The target was a DUF5615 family PIN-like protein from the Bacteroidota/Chlorobiota group.

Target sequence: MIDFVADESVDFNLISTLRDKNYNVISILEDFSGVSDSKVLGIAAQHNAILLTEDKDFGKLVIRLKFKHSGILLIRLEGMKSYDKTNLFLKTINQHKENMRQNFSVLTSRNLRIRQLNP

Starting nanobody binder, numbered sequentially along the chain: QVKLEESGGGSVQTGGSLRLTCAASGRTSSLKSMGWFRQAPGKEREFVSGIYLTVPLSGYADSVKGRFTISRDNAKNTVDLQMNSLKPEDTAIYYCAASNIVTMRIRLERVAYWGQGTQVTVSS

In silico complex, binder last:
């Protein structure tokens, strides 16, 4: 069972934090370096995994272009200290992972917004 | 703990084939990936191939891609490396490696368990 796919934009410390808590994370940087954004989405969808990204372009792919997905979390935590970022991120995953499935979610330092895209 | 035991090494001529097997025993439920590294005399240990144990995904070093195939049998807790079109530069001690994270490109520092190694020799 794969919990997450992290694209190349994701701070690797976040990937390490998830792995330390026994989440199964595929790292695109480690295993699929250089593949297109649409291929990254395909990998996540194939494994029913939530896609983790810091790249806003994945929103375009699923909102405008209607690419299939099993959930996307856009991480917008730039400028936070590493400890605070990893702590907030891990709490968000622990509390909301199931709510983020099939949805487009955005995590900022202030809140988590979860949006259902299927009309 | 986890014990990894390799078998299938030996000597072949250039162009020949060998099949390596790695059997995992002990507390194997923590393992998420397995693979093979190799070390030729006087050289650093290098990644050869890896496979996820949880999903059917595998990866290869560029030098062996198209010639080597990694496969797994979860019922037997084994991982095989089929080595075809062997070349003298494939001569090395081959080590089974296992990791507690999901990756097919296992980094040396993320190897949790090593096998003892098995010699592969490819003659001209």
């Amino acid at each position: 069972m794969i919990d997450f796919v992290a694209d190349e934009s994701v701070d690797f410390n976040l990937i390490s934090t998830l792995r330390d808590k026994n989440y199964n994370v595929i790292s695109i940087l480690e295993d699929f370096s250089g593949v297109s954004d649409s291929k990254v989405l395909g990998i996540a969808a194939q494994h029913n995994a939530i896609l983790l990204t810091e790249d806003k372009d994945f929103g375009k792919l699923v909102i405008r272009l209607k690419f299939k997905h099993s959930g996307i979390l856009l991480i917008r935590l730039e400028g936070m200290k590493s400890y605070d970022k990893t702590n907030l991120f891990l709490k968000t995953i622990n509390q909301h992972k199931e709510n983020m499935r099939q949805n487009f979610s955005v995590l900022t330092s202030r809140n988590l917004r979860i949006r259902q895209l299927n009309p | 703990q986890v014990k990894l035991e390799e078998s299938g090494g030996g000597s072949v001529q250039t162009g020949g084939s060998l099949r390596l097997t790695c059997a995992a025993s002990g507390r194997t439920s923590s393992l998420k990936s397995m693979g093979w590294f190799r070390q030729a005399p006087g050289k650093e240990r290098e990644f050869v191939s890896g496979i996820y144990l949880t999903v059917p995904l595998s990866g290869y070093a560029d030098s062996v891609k198209g010639r080597f195939t990694i496969s797994r049998d979860n019922a037997k807790n084994t991982v095989d490396l089929q080595m075809n079109s062997l070349k003298p530069e494939d001569t090395a001690i081959y080590y089974c490696a296992a990791s507690n994270i999901v990756t097919m490109r296992i980094r040396l520092e993320r190897v949790a368990y090593w096998g003892q190694g098995t010699q592969v020799t490819v003659s001209s």

All structures and binding outcomes here were predicted, and none was measured.

## Variant 1: M104->V

Predicted binding under M104->V was severely impaired. In the binder's CDR3, M104 had rested against target D31 and F32 and hydrogen-bonded to D31 through its backbone. With valine, the binder could not be placed reliably, perhaps because a short, branched side chain could not span this surface. The starting design remained the parent sequence.

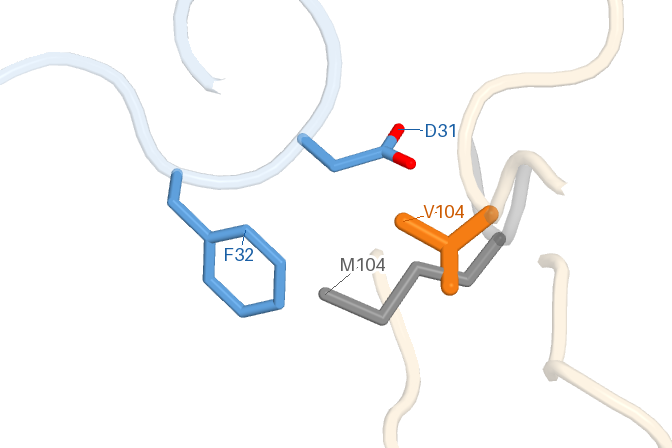
M104->V beside target D31 and F32, with the old side chain gray, the new one orange and target residues blue. Here and below, any dashes link polar atoms that lie close in one sampled model; the description keeps to bonds found in a majority of the models.

## Variant 2: R105->G

Computed affinity after R105->G stood above that of the parent sequence. This CDR3 arginine had lain against target D31 and made a backbone hydrogen bond to it, whereas glycine only grazed it. Binder Y52 lost its packing with target D31, T103 its hydrogen bond to D31, and M104 its contact with target F32.

In exchange, binder R110 reached target F12 and formed a salt bridge with target E30, which plausibly outweighed the losses. The edit was carried forward.

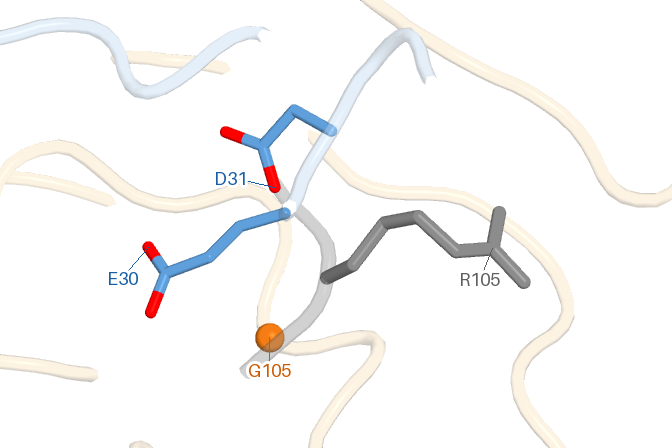
R105->G beside target E30 and D31.

## Variant 3: M104->V with G105

Grafting M104->V onto the new parent sequence greatly loosened its predicted grip. Methionine had now been contacting only target D31, yet valine again gave no dependable binding mode. Loss of the target F32 contact was therefore unlikely to be the whole explanation. Methionine stayed.

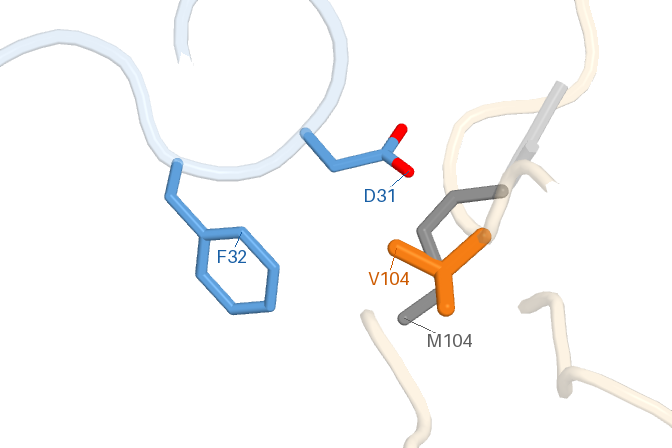
M104->V beside target D31 and F32.

## Variant 4: K32->Q

With K32->Q applied, binding was predicted to be sharply reduced. K32, in the binder's CDR1, had hydrogen-bonded to target N24, and the variant had no convincing placement. Glutamine can also donate hydrogen bonds, so lysine's reach or charge may have mattered. The edit was dropped.

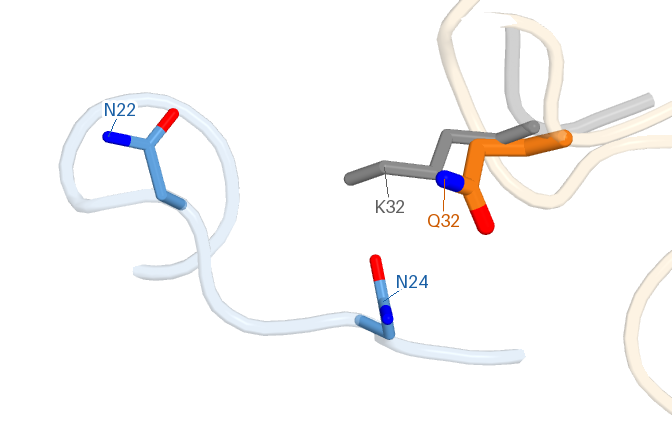
K32->Q beside target N22 and N24.

## Variant 5: R110->V

Introduced into CDR3, R110->V was a setback for modelled binding. Arginine had touched target F12 and paired with target E30, despite lying near the like-charged target R19. Valine made no lasting contact. Binder R107 took over the salt bridge to E30, apparently without fully compensating, and R110 was retained.

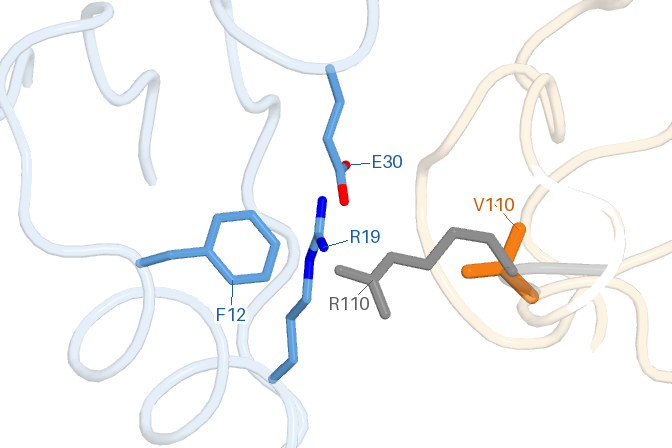
R110->V beside target F12, R19 and E30.

## Variant 6: G105->S

The CDR3 edit G105->S weakened predicted binding. Where glycine had scarcely met the target, serine hydrogen-bonded to the backbone of target E30 and, through both backbone and side chain, to target D31. The binder's earlier Y52, T103 and M104 contacts returned, but its R110 let go of target F12 and E30. This reversed the trade in variant 2, suggesting that the R110 contacts were worth more than the added hydrogen bonds. Serine was discarded.

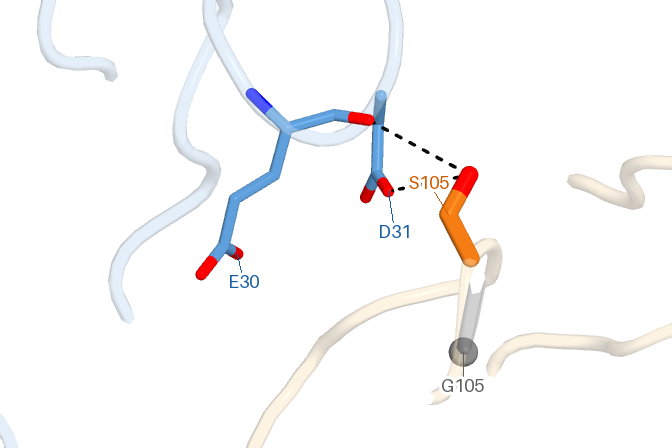
G105->S beside target E30 and D31.

## Variant 7: V55->F

Modelled binding under V55->F was heavily impaired. In the binder's CDR2, valine had nestled against target I2 and H47. Phenylalanine yielded no trustworthy complex, possibly because its ring was too bulky for that space. Valine stayed.

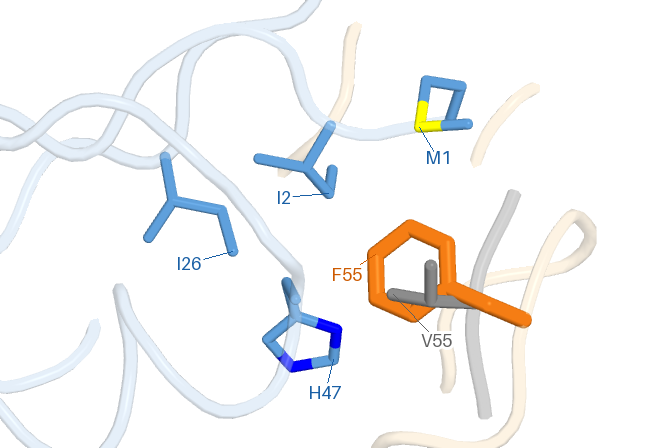
V55->F beside target M1, I2, I26 and H47.

## Variant 8: Y52->K

Expected affinity after Y52->K fell far below that of the parent sequence. The CDR2 tyrosine had leaned on target I26 and hydrogen-bonded to target D31, while lysine left the binder's position uncertain. Lysine could in principle pair with aspartate, but probably could not replace a broad ring against isoleucine. The edit was rejected.

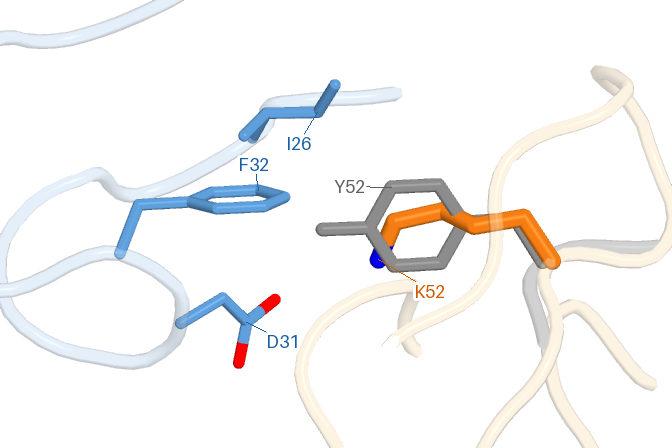
Y52->K, overlaid on the parent's pose, with target I26, D31 and F32.

## Variant 9: I101->G

Placing I101->G in the parent sequence greatly loosened its computed hold. The CDR3 isoleucine had lain against target R19, whose long side chain offers nonpolar surface as well as charge. Glycine gave no reliable placement, presumably through lost packing or a more flexible loop, and was not kept.

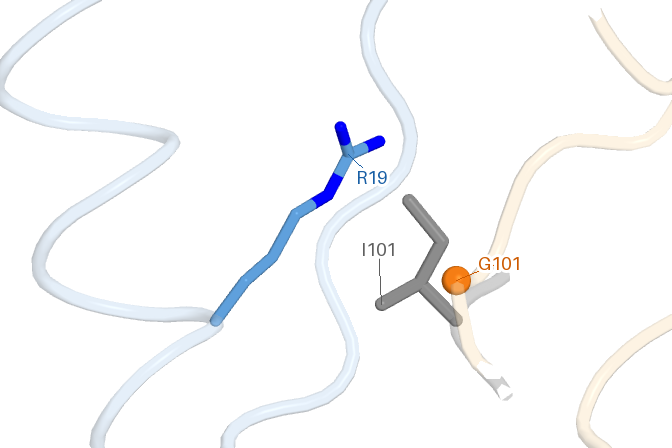
I101->G, overlaid on the parent's pose, with target R19.

## Variant 10: I101->L

With I101->L applied, predicted binding dropped steeply. Leucine matches isoleucine in size and is similarly hydrophobic, yet no credible complex emerged. The fit against target R19 thus seemed to depend on where the side chain branched. Isoleucine remained.

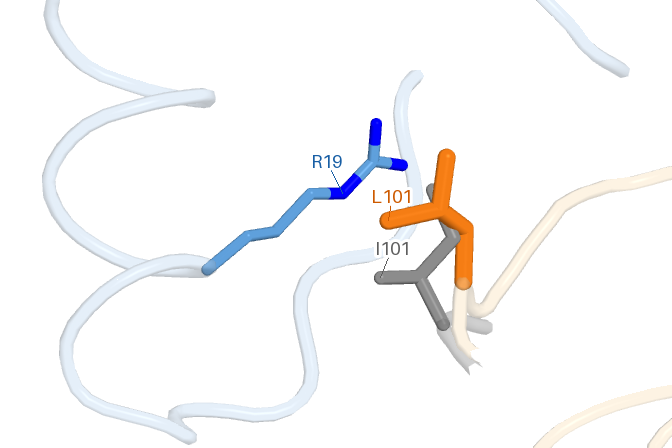
I101->L, overlaid on the parent's pose, with target R19.

## Variant 11: I106->L

Introduced into CDR3, I106->L set computed binding back. Isoleucine had only brushed target E30 and D31, whereas leucine settled against D31. The contacts did not explain the decline, and the edit was dropped.

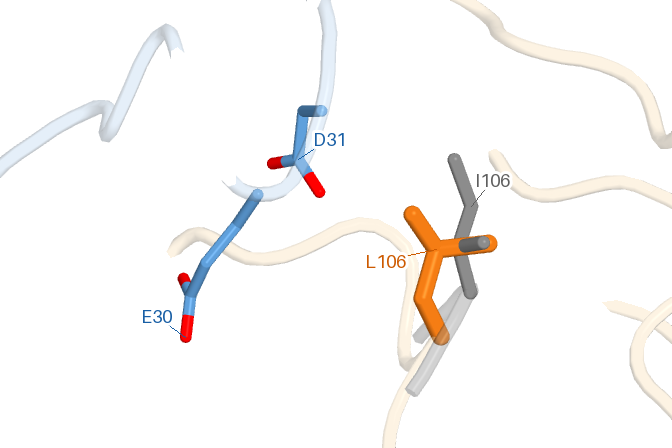
I106->L beside target E30 and D31.

## Variant 12: M104->F

The aromatic edit M104->F strengthened predicted binding. Phenylalanine preserved the packing and backbone hydrogen bond with target D31 and also reached target F32, while binder T103 regained its hydrogen bond to D31. Contact between the two aromatic side chains was a likely source of the gain. F104 joined G105 in the parent sequence.

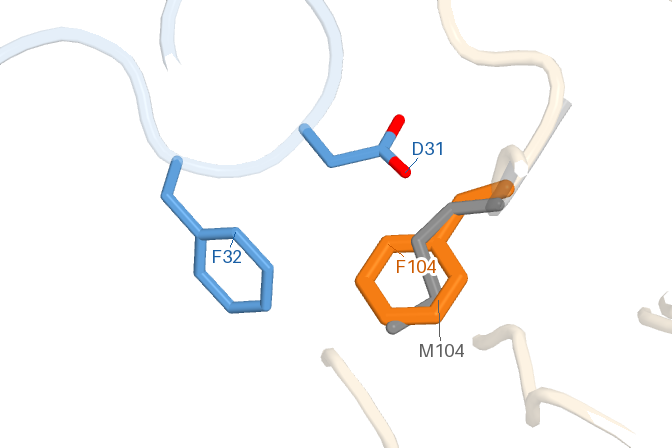
M104->F beside target D31 and F32.

## Variant 13: I101->V

Computed binding under I101->V was badly impaired, and the complex could not be modelled with confidence. Valine branches like isoleucine but is one carbon shorter. Together with glycine and leucine, it suggested that packing against target R19 needed both isoleucine's length and its shape. The parent sequence was unchanged.

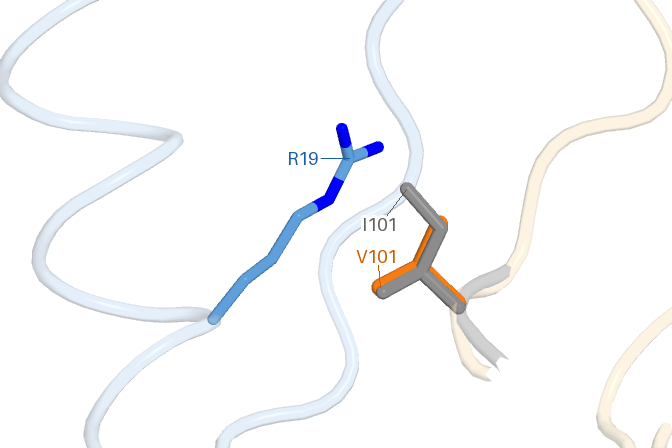
I101->V beside target R19.

## Variant 14: F104->L

Predicted affinity after F104->L stood far below that of the parent sequence. Leucine kept the interactions with target D31 but lost target F32. Binder I106 came to rest on D31, while binder T54, in CDR2, lost its backbone hydrogen bond with target M1. As with valine here, hydrophobicity seemed insufficient without the reach of methionine or phenylalanine. F104 was retained.

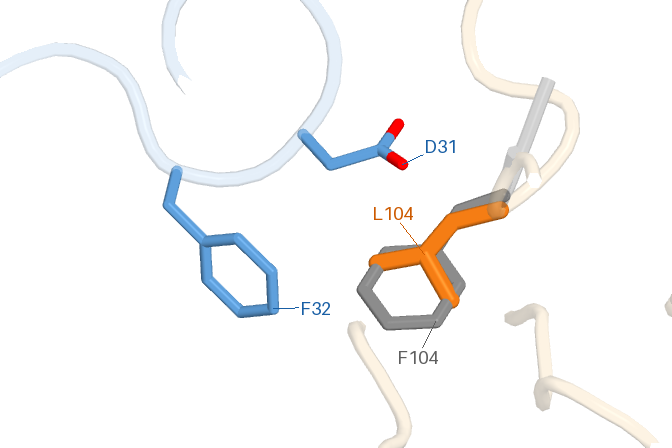
F104->L beside target D31 and F32.

## Variant 15: G105->L

Grafting G105->L onto the parent sequence improved its modelled grip. Glycine had skimmed target D31, and leucine made no persistent target contact. Elsewhere, binder Y52 regained packing with D31 and binder R107 met target E30, although binder T103 lost its hydrogen bond to D31.

The benefit was probably indirect, through the shape of the loop. Unlike arginine and serine, leucine left the binder's R110 contacts in place. The edit was carried forward.

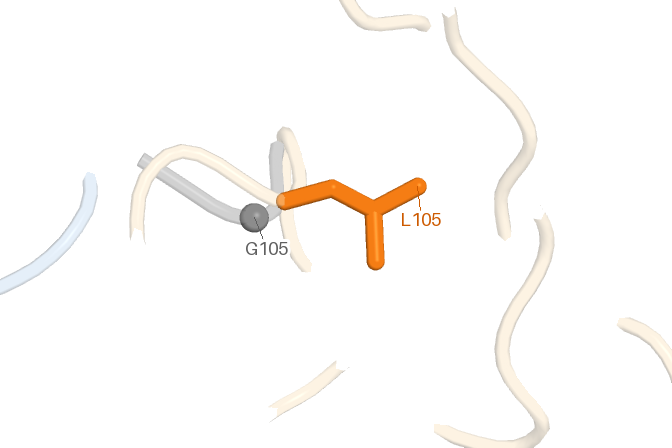
G105->L, with no target residue near enough to be drawn.

## Variant 16: V102->L

With V102->L applied, expected binding was reduced. At this CDR3 position, both residues sat against target I2 and N24 and made a backbone hydrogen bond to target R19. The contacts therefore offered no explanation, and valine was kept.

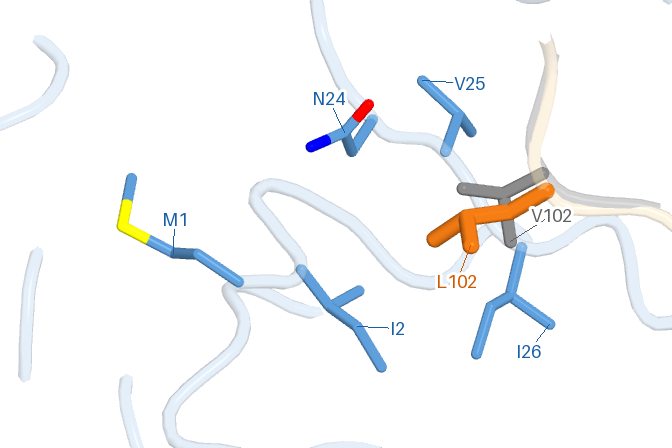
V102->L beside target M1, I2, N24, V25 and I26.

## The final design

The best design was variant 15, which differed from the start by M104->F and R105->L and was predicted to bind far better.

Final sequence: QVKLEESGGGSVQTGGSLRLTCAASGRTSSLKSMGWFRQAPGKEREFVSGIYLTVPLSGYADSVKGRFTISRDNAKNTVDLQMNSLKPEDTAIYYCAASNIVTFLIRLERVAYWGQGTQVTVSS

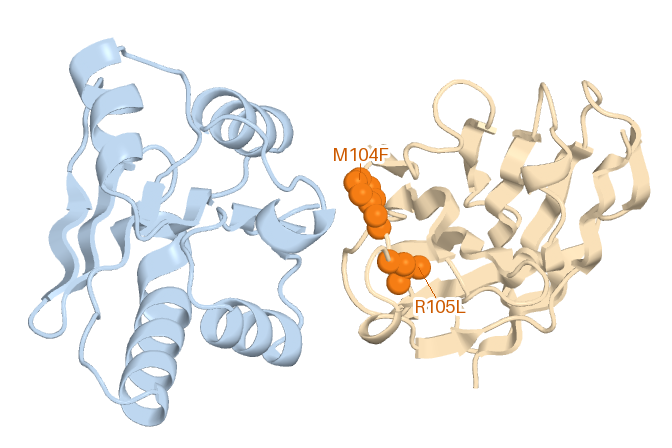
The whole final complex, with the target pale blue, the binder pale orange and side chains that differ from the start as orange spheres.

The predictions favored a binder whose CDR3 offered closely fitting nonpolar side chains: isoleucine at 101 against target R19, valine at 102 against target I2 and N24, and phenylalanine at 104 across target D31 and F32. They also favored arginine at 110 to engage target F12 and E30, with leucine at 105 staying off the target. In the other loops, they preferred lysine at 32 for target N24, tyrosine at 52 for target I26 and D31, and a compact valine at 55 for target I2 and H47. Binder T54 and L57 also contacted target M1 and H47, respectively, but were never varied.

The predictions argued against shortening or reshaping binder residue 101, placing valine or leucine at 104, adding bulk at 55 or 102, and putting leucine at 106. They also disfavored polar residues at 105 that bonded to target D31 at the apparent expense of the binder's R110 contacts.